Biochemist: The target is an HPr-rel-A system PqqD family protein from Rhodoferax koreense, with this sequence: MSLWSRAGSGEHVYREWPDEDHAVVYDAASGSTHLVELLGMEVLQLLESSPRTPAEIAEVLAARFDEQDGPAIVEYIKTTLLQLQDAGLVVSKSL

The starting design is a minibinder of 83 residues: QSLSEKEINFTIIFNDPDLDEEEITEKLRRLVSRAALLAAEATGEPLDAEEAERLFEDGKVEPDFKKIKNGIKVNVKILLLKN

What does the site look like?

Structural biologist: The binder's first strand runs along the target strand carrying Thr33 and Leu35. Its first helix covers target Val24 and Tyr26 and points Arg30 and Arg34 toward an acidic target loop containing Asp19 and Glu20. On the other side, binder Ile13, Asn70 and Lys73 meet the target helix bearing Gln83 and Asp86. All these structures and every change in binding are computed, and none is confirmed by measurement.

Biochemist: What does Phe14→Tyr/Lys73→Tyr do to the starting binder?

Structural biologist: The predicted effect is neutral, so neither substitution is kept. Tyr14 rests against target His22 as phenylalanine does, while Tyr73, on the third strand, gives up a salt bridge to target Asp86. That bridge may be dispensable.

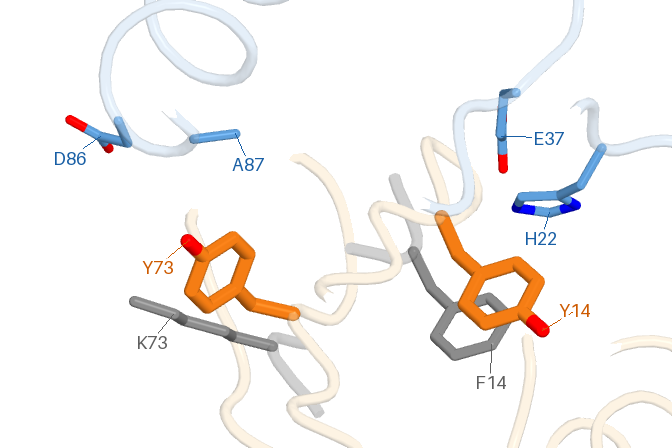
Phe14→Tyr/Lys73→Tyr, with old side chains in gray, new ones in orange, and target His22, Glu37, Asp86 and Ala87 in blue. Only one of the repeated predictions is pictured each time, with dashes for its possible hydrogen bonds; some don't hold up in repeat predictions, and the text doesn't count them.

Biochemist: And Arg34→Trp/Glu41→Pro, in the first helix?

Structural biologist: That design ranks worse and is dropped. Arg34 lies against target Trp17 and pairs with Asp19 and Glu20, whereas Glu41 only grazes target Arg15. The new complex cannot be modelled reliably, but lost charge pairing or a proline disrupting the helix could be responsible.

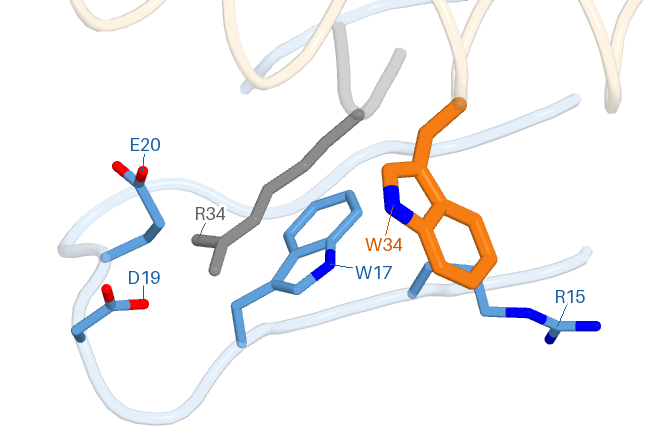
Arg34→Trp beside target Arg15, Trp17, Asp19 and Glu20.

Biochemist: What about Arg34→Lys alone?

Structural biologist: Predicted binding is about the same, and arginine stays. Lysine preserves the packing on target Trp17 and the salt bridges to the acidic loop, so either long, positive side chain seems to serve in this setting.

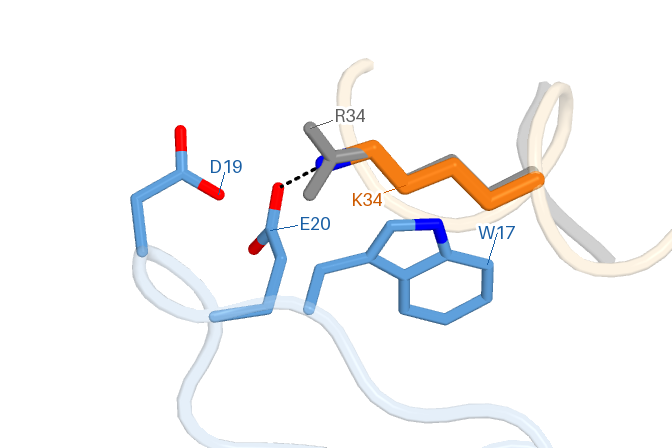
Arg34→Lys with target Trp17, Asp19 and Glu20.

Biochemist: How does Ile13→Val/Leu31→Val fare?

Structural biologist: It is predicted to impair binding and is discarded. Ile13 touches target Gln83, and Leu31 reaches from the helix to target Glu20, His22 and Leu35. Shorter side chains may leave gaps, though there is no trustworthy placement of this binder to inspect.

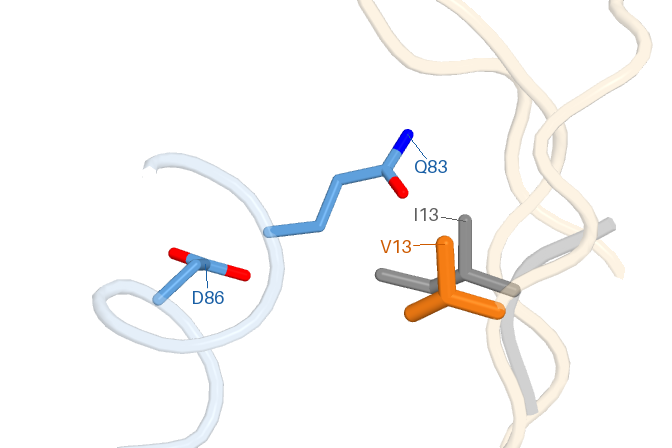
Ile13→Val near target Gln83 and Asp86.

Biochemist: And Ile13→Gly/Arg34→Ala?

Structural biologist: The predicted effect is negative, so the starting design stands. The binding geometry becomes uncertain. Glycine removes the side chain facing target Gln83 and may loosen the strand, while alanine cannot pair with the acidic loop. Either could matter.

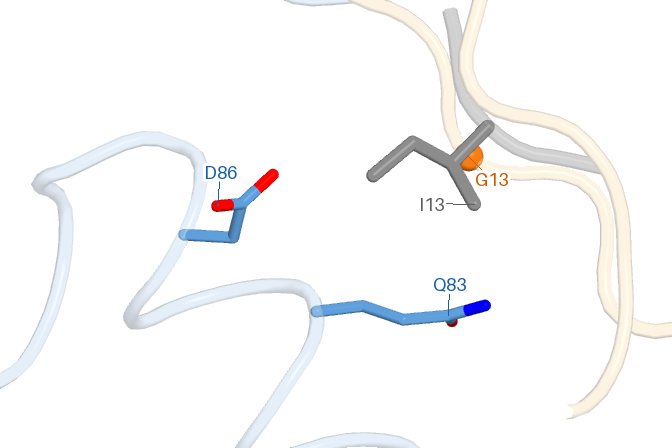
Ile13→Gly opposite target Gln83 and Asp86.

Biochemist: What happens with Ile12→Thr/Lys73→Glu?

Structural biologist: It ranks about level and is not adopted. Thr12 retains isoleucine's contact with target Leu35 and adds hydrogen bonds to that residue's backbone and to target His22. However, binder Thr11 and Ile13 lose backbone hydrogen bonds, and Glu73 lets go of target Asp86. Gains and losses may cancel.

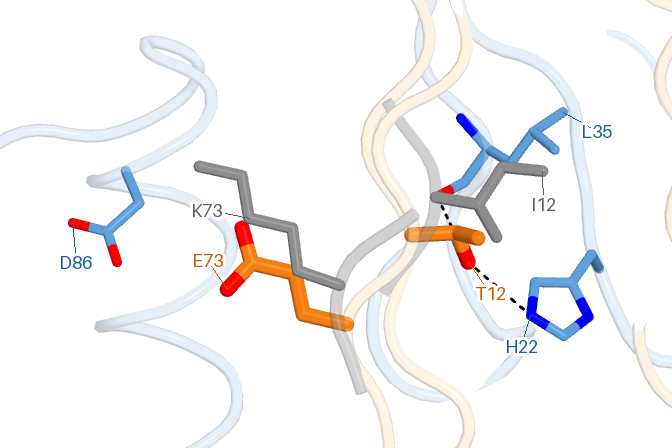
Ile12→Thr/Lys73→Glu with target His22, Leu35 and Asp86.

Biochemist: And Phe10→Met, on the first strand?

Structural biologist: The modelled interaction gets stronger, making this the best design so far. Methionine covers the same target residues, Thr33 and Leu35, while binder Ala35 now reaches target Val24 and binder Thr43 reaches target Tyr26. A flexible chain replacing a rigid ring perhaps lets the helix settle closer.

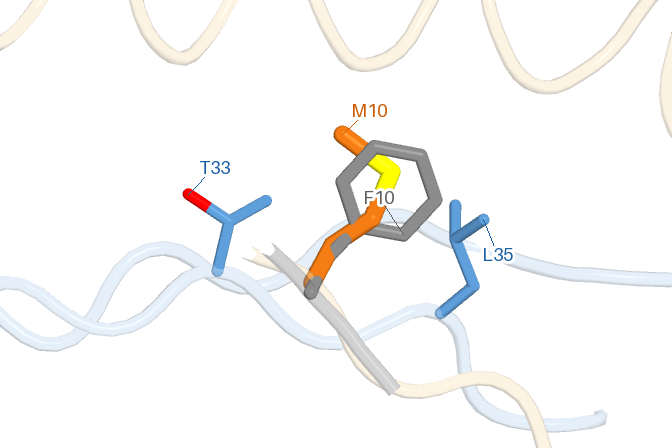
Phe10→Met against target Thr33 and Leu35.

Biochemist: With Met10 in place, what does Ala39→His/Ala42→Gln do?

Structural biologist: It is predicted to improve binding, and both are carried forward. Ala39 hardly reaches target Thr33, but histidine hydrogen-bonds to it. Gln42 keeps the contact with target Tyr26 and extends to target Val13. These longer helix residues appear to use spare room, although binder Asn9 loses a backbone hydrogen bond to target Thr33.

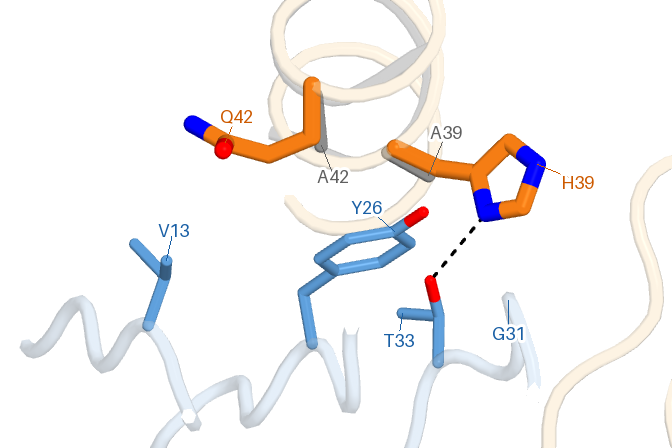
Ala39→His/Ala42→Gln among target Val13, Tyr26, Gly31 and Thr33.

Biochemist: What about Leu31→Ile/Lys73→Asp?

Structural biologist: It ranks far worse and is set aside. Leu31 normally sits against target Glu20, His22 and Leu35, and Lys73 against target Asp86. With no dependable new structure, I can only suggest that isoleucine's branching fits poorly or that aspartate repels Asp86. The earlier neutral design with Glu73 argues against charge alone.

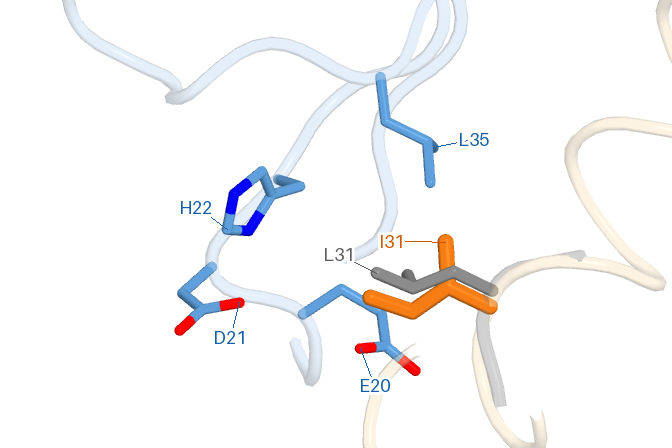
Leu31→Ile with target Glu20, Asp21, His22 and Leu35.

Biochemist: And Phe14→Leu/Asn70→Val?

Structural biologist: The modelled interaction gets much weaker, so neither stays. Leu14 largely loses the ring's contact with target His22, while Val70, in a loop, still touches target Thr79 but lacks the backbone hydrogen bond to target Gln83. These modest changes do not fully explain so large a drop.

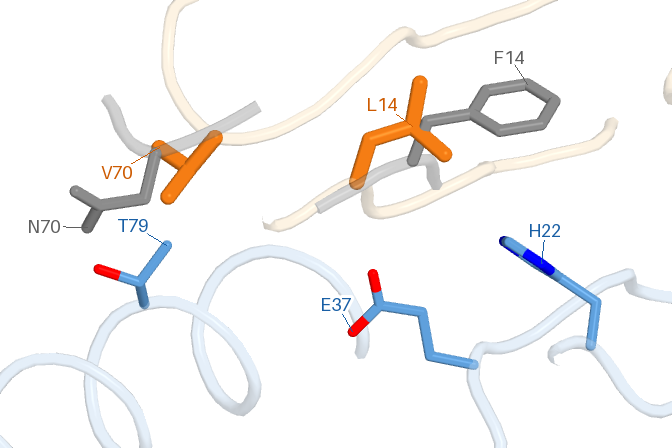
Phe14→Leu/Asn70→Val near target His22, Glu37 and Thr79, with the old binder overlaid on the new pose.

Biochemist: How does Ile13→Phe/Phe14→Glu compare?

Structural biologist: Predicted binding hardly changes, and the pair is left out. Phe13 spreads from target Gln83 to Asp86 but loses its backbone hydrogen bond to target His22, which Glu14 only brushes. The added packing might offset those losses.

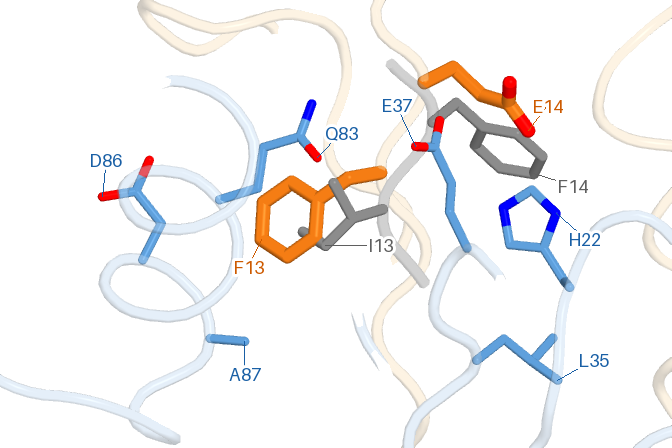
Ile13→Phe/Phe14→Glu with target His22, Leu35, Gln83 and Asp86.

Biochemist: And Asn9→Tyr/Glu41→Asp?

Structural biologist: The design ranks about the same, so neither is retained. Strand position 9 scarcely meets target Thr33 with either residue. The shorter Asp41 loses the salt bridge that Glu41 now makes with target Arg15, suggesting that this bridge contributes little.

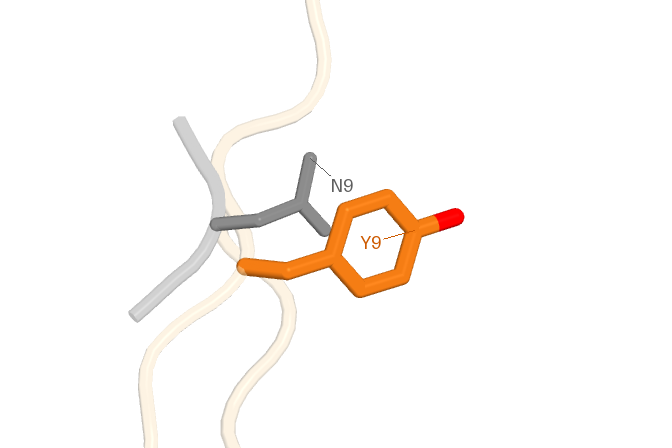
Asn9→Tyr, with no target residue close enough to draw.

Biochemist: What comes of Phe14→Tyr/Leu38→Val?

Structural biologist: The predicted effect is positive, and both join the best design so far. Tyr14 stays against target His22. On the helix, Val38 keeps leucine's contacts with target Arg15 and Val24 and adds Trp17, while binder Arg30 gains a salt bridge to target Asp19. Valine may allow a closer approach, but its contribution is not isolated.

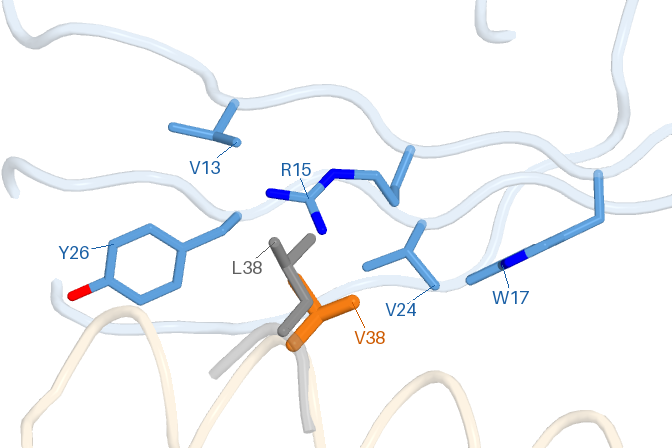
Leu38→Val among target Val13, Arg15, Trp17, Val24 and Tyr26.

Biochemist: And Ile13→Leu/Lys73→Ile?

Structural biologist: This ranks better, and both are kept. Leu13 packs against target Val36 and Ala87, where isoleucine meets Gln83. Backbone hydrogen bonds form from binder Leu13 to target Leu35 and from binder Thr11 to target Thr33. Position 73 only skims the target helix before and after. Fuller strand pairing and hydrophobic packing plausibly explain the gain.

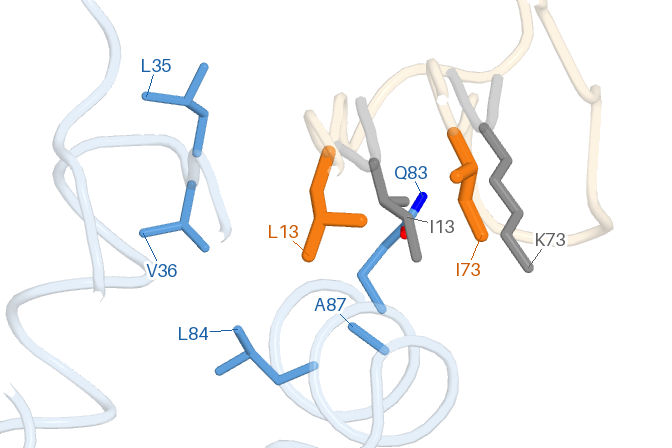
Ile13→Leu/Lys73→Ile with target Leu35, Val36, Gln83, Leu84 and Ala87, the old binder superimposed on the new pose.

Biochemist: What does Arg34→Lys do in this background?

Structural biologist: Here it is predicted to impair binding, so arginine remains. Lysine still meets target Trp17, Asp19 and Glu20, but the newly gained backbone bonds of binder Thr11 and Leu13 disappear. A conservative substitution can apparently disturb pairing some distance away, though the local contacts do not show how.

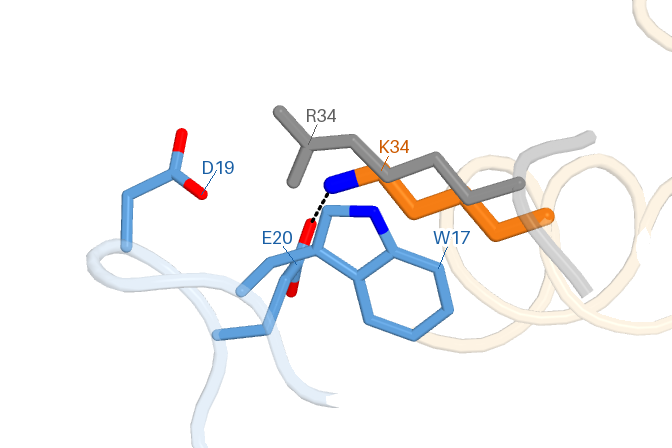
Arg34→Lys facing target Trp17, Asp19 and Glu20.

Biochemist: How about Thr43→Gln/Ile68→Lys?

Structural biologist: The modelled interaction gets stronger, and both go forward. Gln43, on the helix, hydrogen-bonds to target Tyr26, which threonine simply rests against. Lys68, on the second strand, mostly gives up isoleucine's contact with target Asp86, and binder Ile73 packs there instead. The hydrogen bond is a plausible contributor, but the effects cannot be separated.

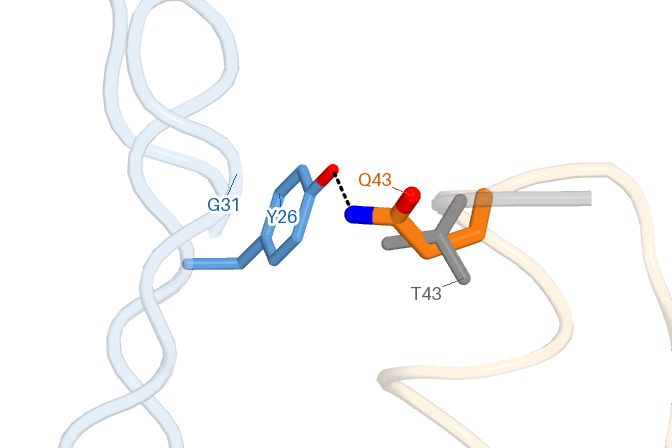
Thr43→Gln beside target Tyr26 and Gly31.

Biochemist: And Tyr14→Phe/Asn70→Thr?

Structural biologist: The predicted effect is negligible, leaving the best design so far unchanged. Either ring at position 14 lies against target His22, so the hydroxyl seems unimportant. Thr70 keeps asparagine's contact with target Leu82 and adds Gln83, while binder Leu13 loses touch with target Val36.

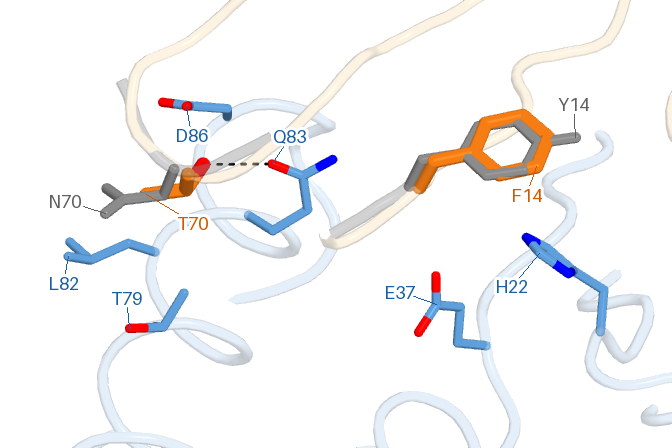
Tyr14→Phe/Asn70→Thr with target His22, Leu82 and Gln83.

Biochemist: What about Asn15→Ser/Arg34→Lys?

Structural biologist: It ranks about equally and is not taken up. Ser15, in the loop after the first strand, keeps the hydrogen bonds to target Glu37 but loses target Thr80 and Gln83. Lys34 retains arginine's partners. These contacts do not explain why the pair is tolerated when lysine alone ranks worse in a similar background.

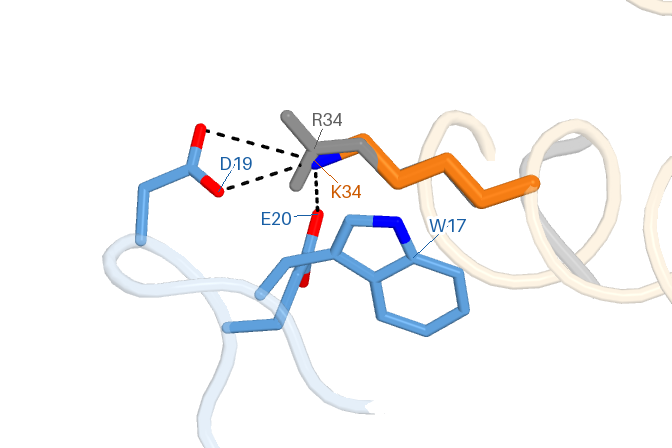
Arg34→Lys next to target Trp17, Asp19 and Glu20.

Biochemist: Which design is best overall?

Structural biologist: The one carrying Phe10→Met/Ile13→Leu/Phe14→Tyr/Leu38→Val/Ala39→His/Ala42→Gln/Thr43→Gln/Ile68→Lys/Lys73→Ile. It ranks far better than the start, and its interface is predicted with confidence.

Its sequence is: QSLSEKEINMTILYNDPDLDEEEITEKLRRLVSRAALVHAEQQGEPLDAEEAERLFEDGKVEPDFKKKKNGIIVNVKILLLKN

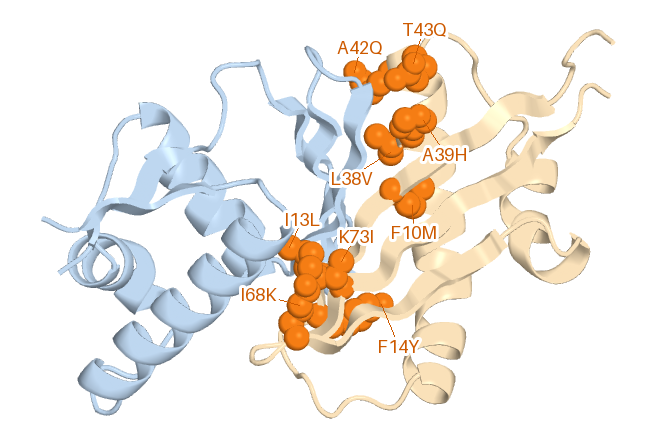
The whole final complex, with the target in pale blue, the binder in pale orange, and side chains that differ from the start as orange spheres.

Biochemist: So what does this target want from a binder?

Structural biologist: The predictions favor a strand that pairs with the backbone of target Thr33 and Leu35 through binder positions 11 and 13. Around it, they favor flexible, hydrophobic methionine at 10, leucine at 13 reaching target Val36 and Ala87, an aromatic ring at 14 against target His22, and a hydrogen-bonding residue at 15 for target Glu37.

On the binder's helix, they favor leucine at 31, arginines at 30 and 34 facing the acidic loop, and compact valine at 38. Longer polar residues at 39, 42 and 43 reach target Thr33, Val13 and Tyr26. Most of these preferences come from paired substitutions, so individual credit is uncertain.

The combinations to avoid are those that replace binder Leu31 with a beta-branched residue, remove the positive charge at 34, or put Leu14 together with Val70. Salt bridges from binder positions 41 and 73 appear optional, whereas even a conservative substitution can weaken predicted binding when strand pairing is lost with it.